Replacements in a minibinder against a YdaT domain-containing protein

The starting design is a 91-residue minibinder that lays its second and third helices against a largely helical surface of its target, a bacterial toxin YdaT domain-containing protein from Enterobacterales.

Target sequence: MEIKHEHLRDALRGWATELTQRTVTAEITRAYFALDLNRPHLERIEQADGTVDFDAWRNNKQRIFRWLDSDTERARQKIRLLQPAILAALPAELRARLVAGTSISYLAIRALKEHQDVVAAALLNASRVDFERECDEAERSLRELRQAYSALH

Starting design: MKAKKYKKLKNLLEELIEKLKEAYNLVSDELKKDIEKMIKTFKKILDKLKSEYSDGDSHSPISDDILDFISYYLRQEEFILDLVLKEKKKK

The predicted pose of the binder on its target:
Amino acid sequence: MEIKHEHLRDALRGWATELTQRTVTAEITRAYFALDLNRPHLERIEQADGTVDFDAWRNNKQRIFRWLDSDTERARQKIRLLQPAILAALPAELRARLVAGTSISYLAIRALKEHQDVVAAALLNASRVDFERECDEAERSLRELRQAYSALH
Amino acid sequence: MKAKKYKKLKNLLEELIEKLKEAYNLVSDELKKDIEKMIKTFKKILDKLKSEYSDGDSHSPISDDILDFISYYLRQEEFILDLVLKEKKKK
């Protein structure tokens, strides 16, 4: 699933506003180890006996939120590698909005292109076959966008 | 009649271009190139309409039916673009 860094950033910032960065970090770290991920490097917070490593917790928080807030390609790569754990940790409502919101943006831009192509075809006297093809593509793209939009509401 | 339709189309295209510039600032870097291309294409469409309706006695090969058809699709593009802008501005 391709989810843009900015969308993940916005979702996690909103979630951390409701809970805390510490709580968000704990949930992401739990999912990270449950999925058996090994990149990017995160430290285990909870030991087998239930004890908590507060230094590991702080280190993970600093890593995750520094990567999230950074615009460097290296930080973006760290977040991409962490994405499965982020998605698993997110509350179902936030995960659904994040996935649907990403799909909405992509589908909307595609629909804009297809509709623009119809206008261009009409103005440039495209062949009847090409014009009808563009119309069909525009209608299909709009239908897909409407279906995705309805999933959010 | 045609002059009124042309003016409405011109205003709609100009509004769409401004909304695309706004969306450019809100979307991911992957989508920015697509938006730049769409802006360029809308400017070409606007220039074509201006050249065909720039004087009062010019007769355009563009029929009223084609103008109505284009208007319908441009309003759909406005609706779609408004969805993008609403979604990005909620946060």

On the binder's helix 2, Leu31, Asp34, Ile35 and Met38 gather around the target's Ile109, while Ile45 meets its Val119 and Leu123. On helix 3, Tyr73, Gln76 and Glu77 surround the target's His115, and Ile80 sits in a nonpolar patch that includes its Leu112.

All structures and binding effects here are inferred by computation, not observed. Each round is compared with the baseline, the best design so far, and its replacements carry forward only where stated. Replacements are always in the binder, and residues numbered above 91 always belong to the target.

1. In the binder, Met38 lies against the target's Ile109, Leu112, Lys113 and Gln116, Lys48 against Leu123, and Leu83 against Tyr149. Is the M38E/K48W/L83V variant a gain or a loss for binding? Prediction: Seemingly a large loss. The binder can no longer be placed reliably on the target. A charge at position 38, beside nonpolar side chains, is a plausible cause, but this round cannot separate the three replacements.

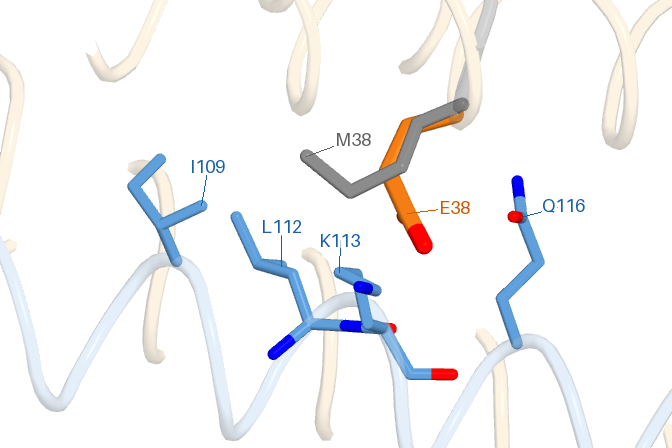
M38E, laid onto the earlier pose, with the old side chain gray, the new one orange, and target residues Ile109, Leu112, Lys113 and Gln116 blue. Each close-up shows one of several predicted models, with close polar atoms joined by dashes; only those that persist from model to model count as bonds in the text.

2. Ile80, on helix 3, nestles among the target's Ala108, Ala111, Leu112, Leu142 and Leu145. Binder Glu30 grazes the target's Lys4, and Lys90 has no lasting partner. What does E30K/I80V/K90S do to binding? Prediction: It weakens binding. Val80 loses Ala111 and Leu142, while Lys30 and Ser90 make no steady contact. Valine is one carbon smaller than isoleucine, so poorer filling of this patch is the likeliest explanation.

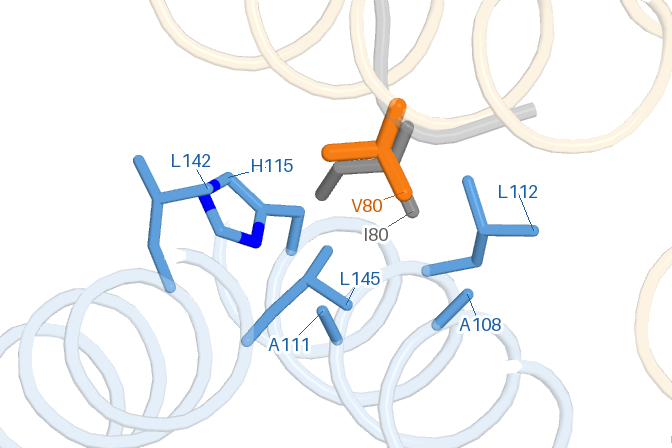
I80V among target residues Ala108, Ala111, Leu112, Leu142 and Leu145.

3. Along helix 3, Leu74 touches the target's Val119, Gln76 hydrogen-bonds to His115, and Glu87 brushes Gly101. Does L74V/Q76E/E87R reduce binding to the target? Prediction: No, binding roughly holds. Val74 and Arg87 have no stable partners, Glu76 only skims His115 and Leu142, and the binder's Glu77 stops leaning on Gln116. The lost contacts appear to be ones the interface can spare.

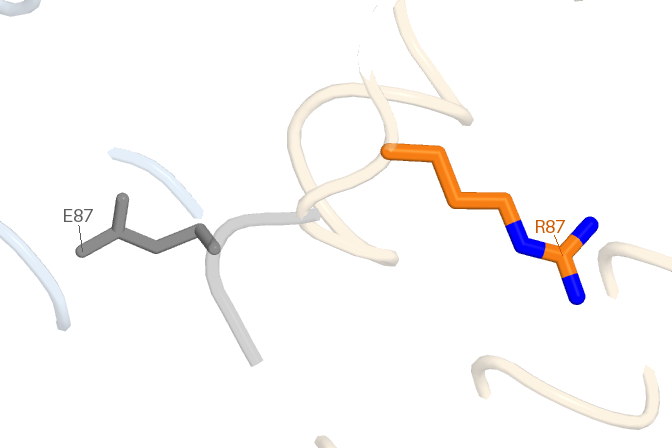
E87R, with the old binder laid onto the new pose and no target residue near enough to draw.

4. Ile35, on helix 2, rests on the target's Ile109. Does I35V make this design a weaker binder? Prediction: No, binding is essentially unchanged. Val35 only just reaches Ile109. The side chain remains nonpolar and its neighbours also cover Ile109, which may be why shortening it costs so little.

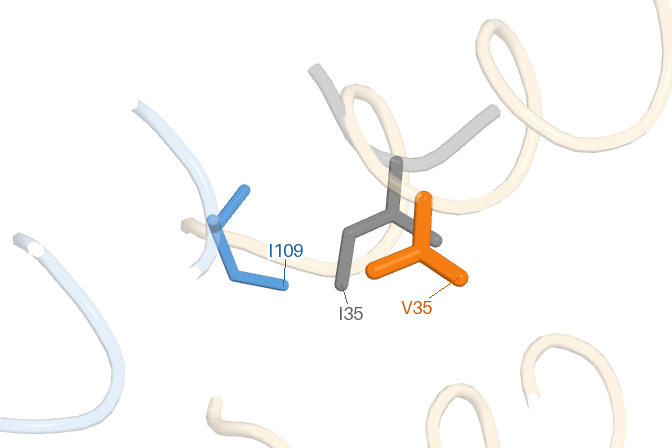
I35V beside the target's Ile109.

5. The binder's Glu30 grazes the target's Lys4, Thr41 meets Gln116, and Gln76 hydrogen-bonds to His115. Would you call E30K/T41G/Q76E a gain or a loss for binding? Prediction: Seemingly neither; a wash. Lys30 has no steady contact, Gly41 hardly reaches Gln116, and Met38 loses its packing there too. Glu76 keeps the hydrogen bond, as a carboxylate can accept one from histidine. The threonine side chain seems to contribute little.

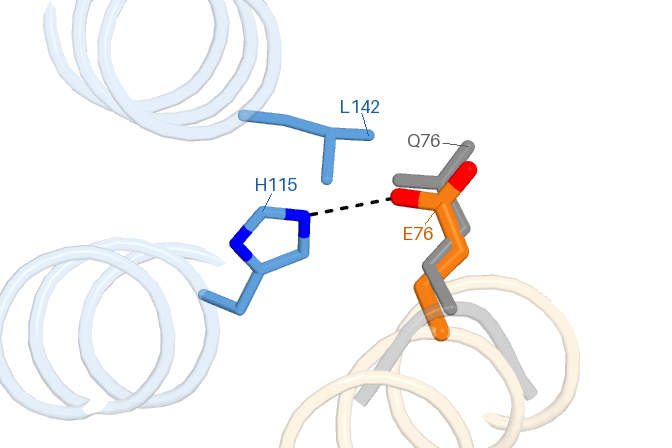
Q76E with the target's His115 and Leu142.

6. On helix 3, Glu77 touches the target's Leu112, His115 and Gln116 and hydrogen-bonds to the Gln116 backbone. Leu81 rests on Leu112, and Glu87 brushes Gly101. What does E77N/L81Y/E87L do to binding? Prediction: Nothing notable; binding holds steady. Asn77 hydrogen-bonds to His115, Tyr81 stays on Leu112, and Leu87 finds Ile104. Elsewhere, binder residues Tyr73 and Val84 gain contacts while Met38, Ile45 and Gln76 lose some, so the changes may cancel.

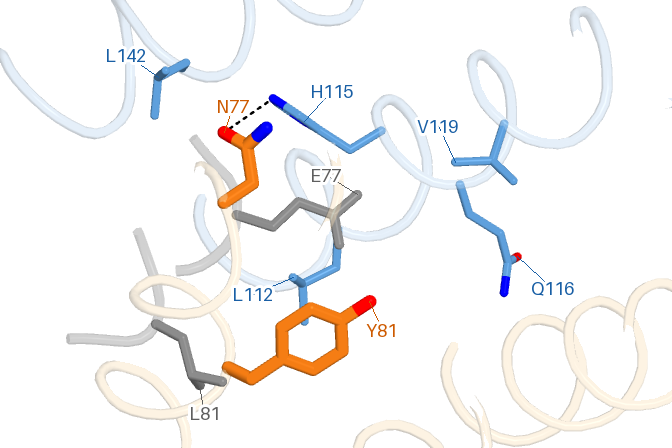
E77N and L81Y near target residues Leu112, His115, Gln116, Val119 and Leu142.

7. Also on helix 3, Ile70 meets the target's Val119 and Leu123, and Tyr73 meets His115 and Val118. The terminal Lys91 skims Arg97. Does I70Y/Y73F/K91N reduce binding to the target? Prediction: Yes, it reduces it greatly. No dependable bound arrangement emerges. Tyrosine may be too bulky for the space Ile70 occupies, although the loss of the Tyr73 hydroxyl or the terminal lysine could also matter.

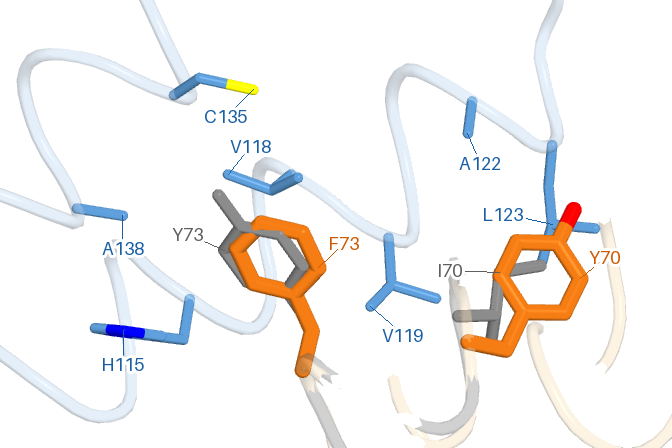
I70Y and Y73F with target residues His115, Val118, Val119, Ala122 and Leu123.

8. On helix 2, Met38 spans the target's Ile109, Leu112, Lys113 and Gln116, and Ile45 touches Val119 and Leu123. Does M38L/I45L make this design a weaker binder? Prediction: No, a stronger one, and it becomes the baseline. Leu38 settles on Leu112 and Lys113, Leu45 sits on Val119, and Glu77 loses its bond to the Gln116 backbone. These sparser contacts do not explain the gain. Leucine, being less flexible than methionine, may give up less freedom on binding, but neither replacement is tested alone.

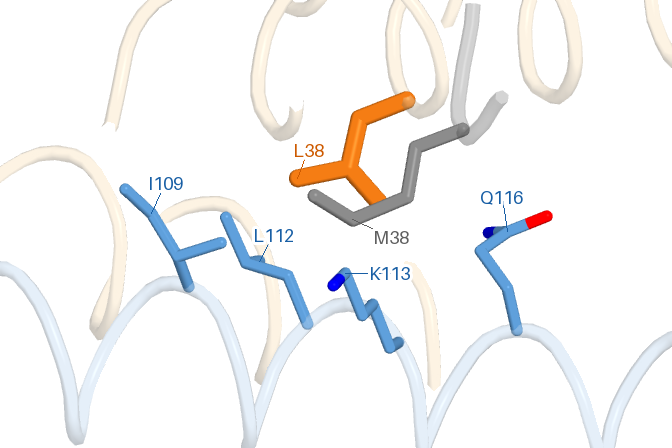
M38L against target residues Ile109, Leu112, Lys113 and Gln116.

9. Leu38 now lies on the target's Leu112 and Lys113, and Leu83, on helix 3, touches Tyr149. Is the L38N/L83Y variant a gain or a loss for binding, in your view? Prediction: Seemingly a large loss. The binder's position becomes too uncertain to read contacts from. As in round 1, a polar residue at 38 may suit its nonpolar surroundings poorly, but both rounds also alter position 83.

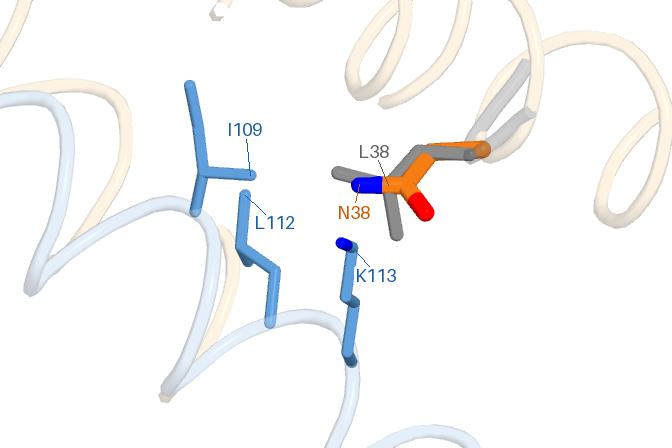
L38N, laid onto the earlier pose, with the target's Ile109, Leu112 and Lys113.

10. Asp34, on helix 2, touches the target's Ile109, the loop residue Ile62 meets Leu123, and Lys90 grazes His153. What does D34W/I62F/K90L do to binding? Prediction: It weakens binding sharply. Trp34 reaches Ile109 and Arg110, Phe62 keeps Leu123, and Leu90 has no lasting partner. Binder residues Glu77 and Lys88 gain hydrogen bonds, while Leu45 leaves Val119. The contacts do not account for so large a drop, though the bulky rings might disturb how the binder seats.

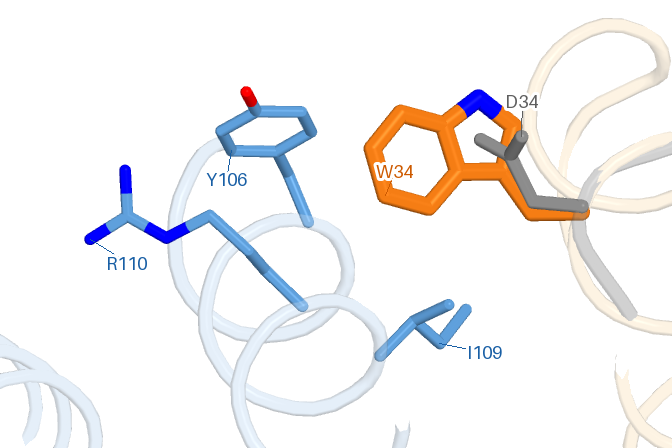
D34W near the target's Tyr106, Ile109 and Arg110, with the old binder laid onto the new pose.

11. Leu38, on helix 2, presses against the target's Leu112 and Lys113. Does L38K reduce binding to the target? Prediction: Yes, it reduces it severely. The complex can no longer be modelled with confidence, and here position 38 alone is responsible. Lysine may be repelled by Lys113, but since the glutamate and asparagine variants also fare badly, a need for a nonpolar side chain is the more general inference.

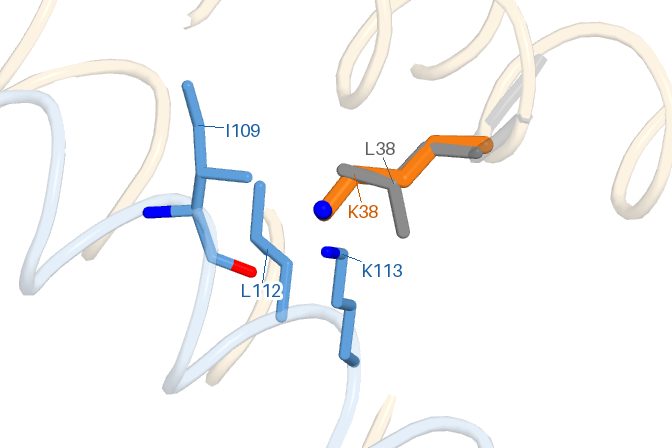
L38K, laid onto the earlier pose, beside target residues Ile109, Leu112 and Lys113.

12. Farther along helix 2, Leu45 rests on the target's Val119. Does L45V make this design a weaker binder? Prediction: No, binding is about the same. Val45 still reaches Val119, which suggests that this position accepts branched nonpolar side chains of more than one size.

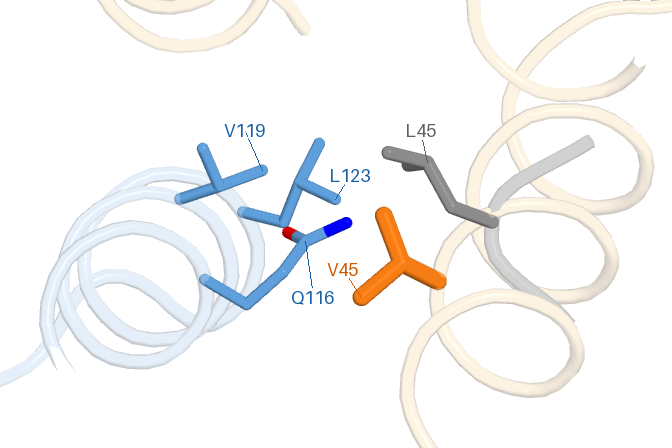
L45V with the target's Gln116, Val119 and Leu123.

13. Lys88, near the end of helix 3, makes only glancing contact with the target's Ser105. Would you call K88E a gain or a loss for binding? Prediction: Seemingly a gain, and the replacement joins the baseline. Glu88 hydrogen-bonds to Ser105, and the binder's Leu83 picks up Ile104. A carboxylate is a good acceptor for a serine hydroxyl, and the bond probably steadies this end of the helix against the target.

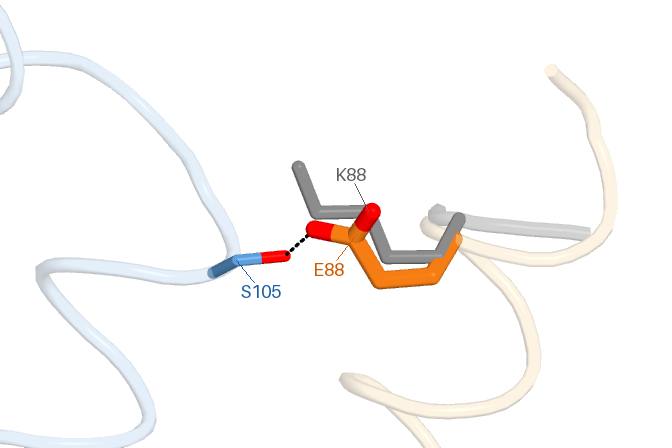
K88E beside the target's Ser105.

14. The loop residue Val27 brushes the target's Ile109, Phe42 on helix 2 covers Gln116, and Tyr73 lies across His115, Val118 and Val119. What does V27A/F42W/Y73E do to binding? Prediction: Nothing notable; binding holds steady. Ala27 loses touch, Trp42 reaches Gln116 and Val119, and Glu73 hydrogen-bonds to His115 while keeping Val119. Among other shifts, Leu45 trades Val119 for Ala120 and Leu123. The new bond and the larger ring at 42 may offset the missing tyrosine.

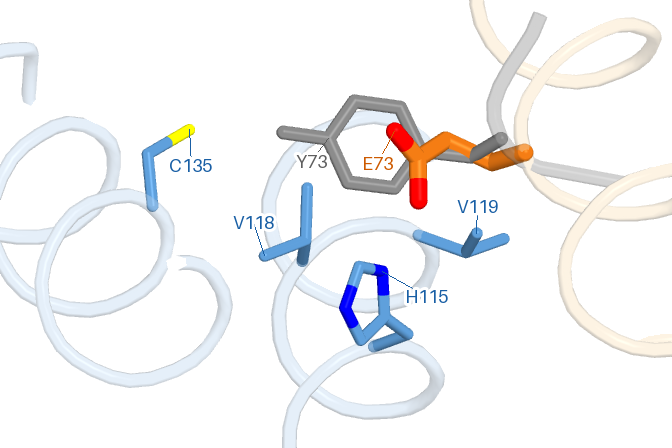
Y73E among target residues His115, Val118, Val119 and Cys135.

15. Ile35, on helix 2, sits on the target's Ile109, and Leu81, on helix 3, sits on Leu112. Does I35R/L81M reduce binding to the target? Prediction: Yes, it reduces it greatly. No trustworthy placement of the binder remains. Arginine is the likelier cause, since it brings a long, charged side chain to a nonpolar spot. Methionine is a mild change at a position that accommodates tyrosine in round 6.

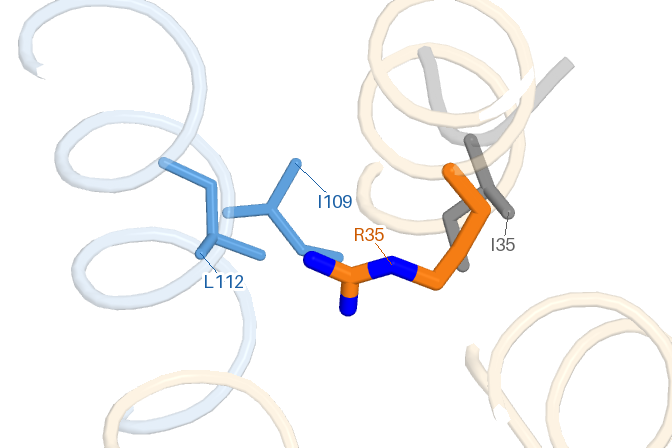
I35R, laid onto the earlier pose, with the target's Ile109 and Leu112.

16. Phe42 covers the target's Gln116, while Val84, on helix 3, skims Ser105, Ala108 and Ile109. Does F42L/V84Q make this design a weaker binder? Prediction: No, binding is essentially unchanged. Leu42 keeps Gln116 and Gln84 settles on Ala108, with contacts both gained and lost elsewhere. Position 42 apparently does not need an aromatic ring.

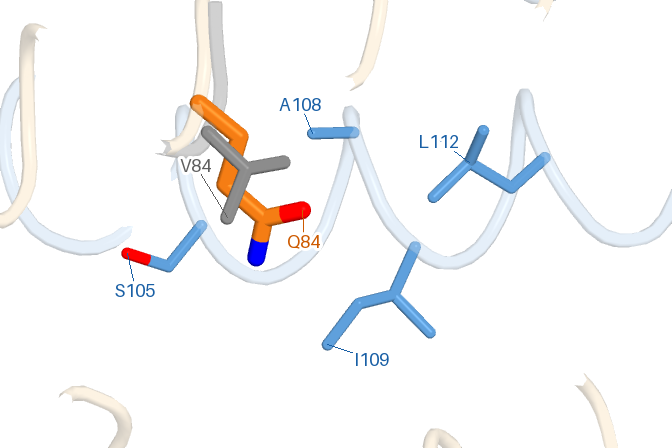
V84Q near the target's Ser105, Ala108, Ile109 and Leu112, with the old binder laid onto the new pose.

17. Leu83, on helix 3, now fits among the target's Ile104, Leu145 and Tyr149. Is the L83Y variant a gain or a loss for binding? Prediction: Seemingly a loss. Tyr83 keeps Ile104 and Tyr149 but gives up Leu145, while binder Glu30 gains contact with the target's Lys4. The flat ring probably fits less well than leucine. This drop is milder than that of round 9, consistent with Asn38 adding to the harm there.

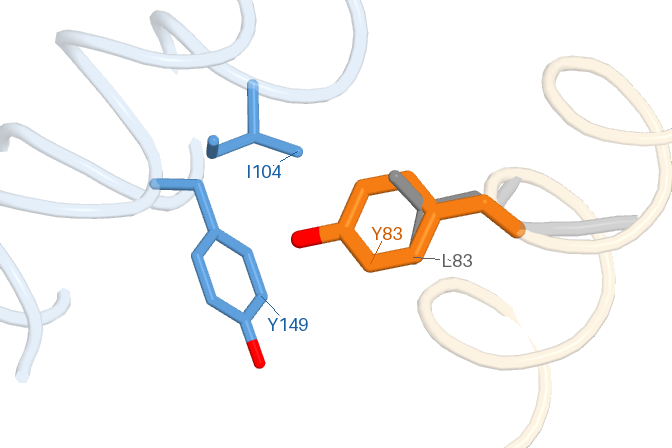
L83Y with the target's Ile104 and Tyr149, the old binder laid onto the new pose.

18. Phe42 rests on the target's Gln116, Ile62 touches Leu123 from its loop, and Gln76 hydrogen-bonds to His115. What does F42E/I62L/Q76N do to binding? Prediction: It strengthens binding, and all three replacements enter the baseline. Glu42 stays on Gln116, Leu62 grazes Ala122, Leu123 and Asn125, and Asn76 keeps the His115 bond. The Leu38 backbone now bonds to Gln116 and Leu45 gains Gln116 and Ala120, while Phe69 loses some packing and Glu77 a hydrogen bond. Helix 2 may sit more snugly, but no single replacement can take the credit.

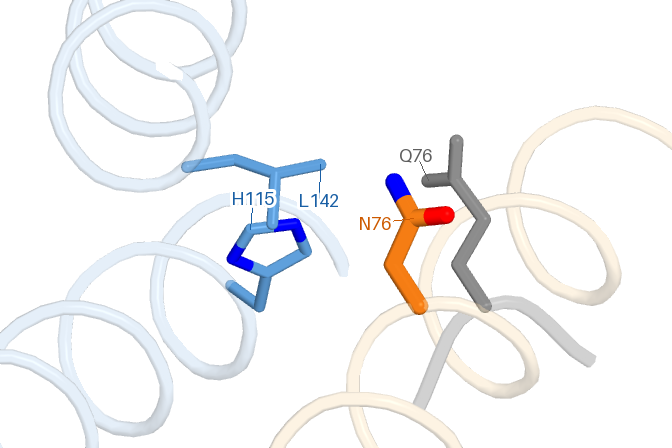
Q76N beside target residues His115 and Leu142.

The best design overall is that of round 18, carrying M38L/F42E/I45L/I62L/Q76N/K88E. It is predicted to bind far better than the starting design, and its interface is modelled with confidence.

Final design: MKAKKYKKLKNLLEELIEKLKEAYNLVSDELKKDIEKLIKTEKKLLDKLKSEYSDGDSHSPLSDDILDFISYYLRNEEFILDLVLKEEKKK

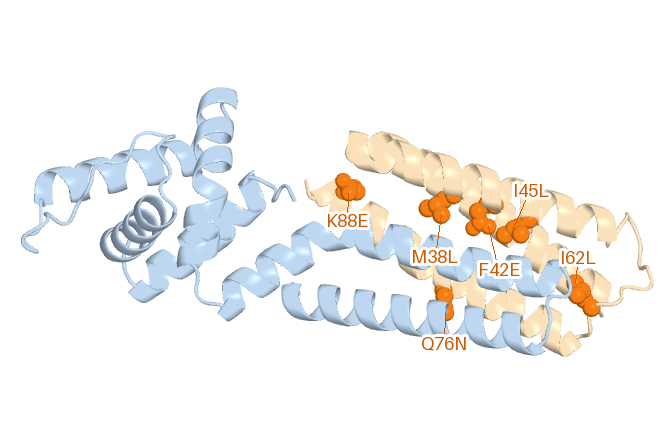
The whole final complex, with the target pale blue, the binder pale orange, and side chains that differ from the start as orange spheres.

What does this target want from a binder? The predictions favor well-fitted aliphatic side chains over its nonpolar surface around Ile109, Leu112 and Leu145. In the binder, that means leucine at 38, isoleucine or valine at 35, leucine at 83 and, probably, isoleucine at 80. Leucine or valine at 45 extends this cover to the target's Val119.

Around that core, the predictions favor polar partners: glutamate at binder position 88 for the target's Ser105, the one gain traced to a single replacement, and a hydrogen-bonding residue such as Asn76 near His115. Binder position 42 is permissive, accommodating aromatic, aliphatic and acidic side chains.

They argue against charged or polar residues at binder position 38 and tyrosine at 83. With less certainty, because other replacements accompany them, they also disfavor arginine at 35, valine at 80, and bulky rings at 34, 62 or 70. In these models, matching the shape and polarity of each patch appears to matter more than adding contacts.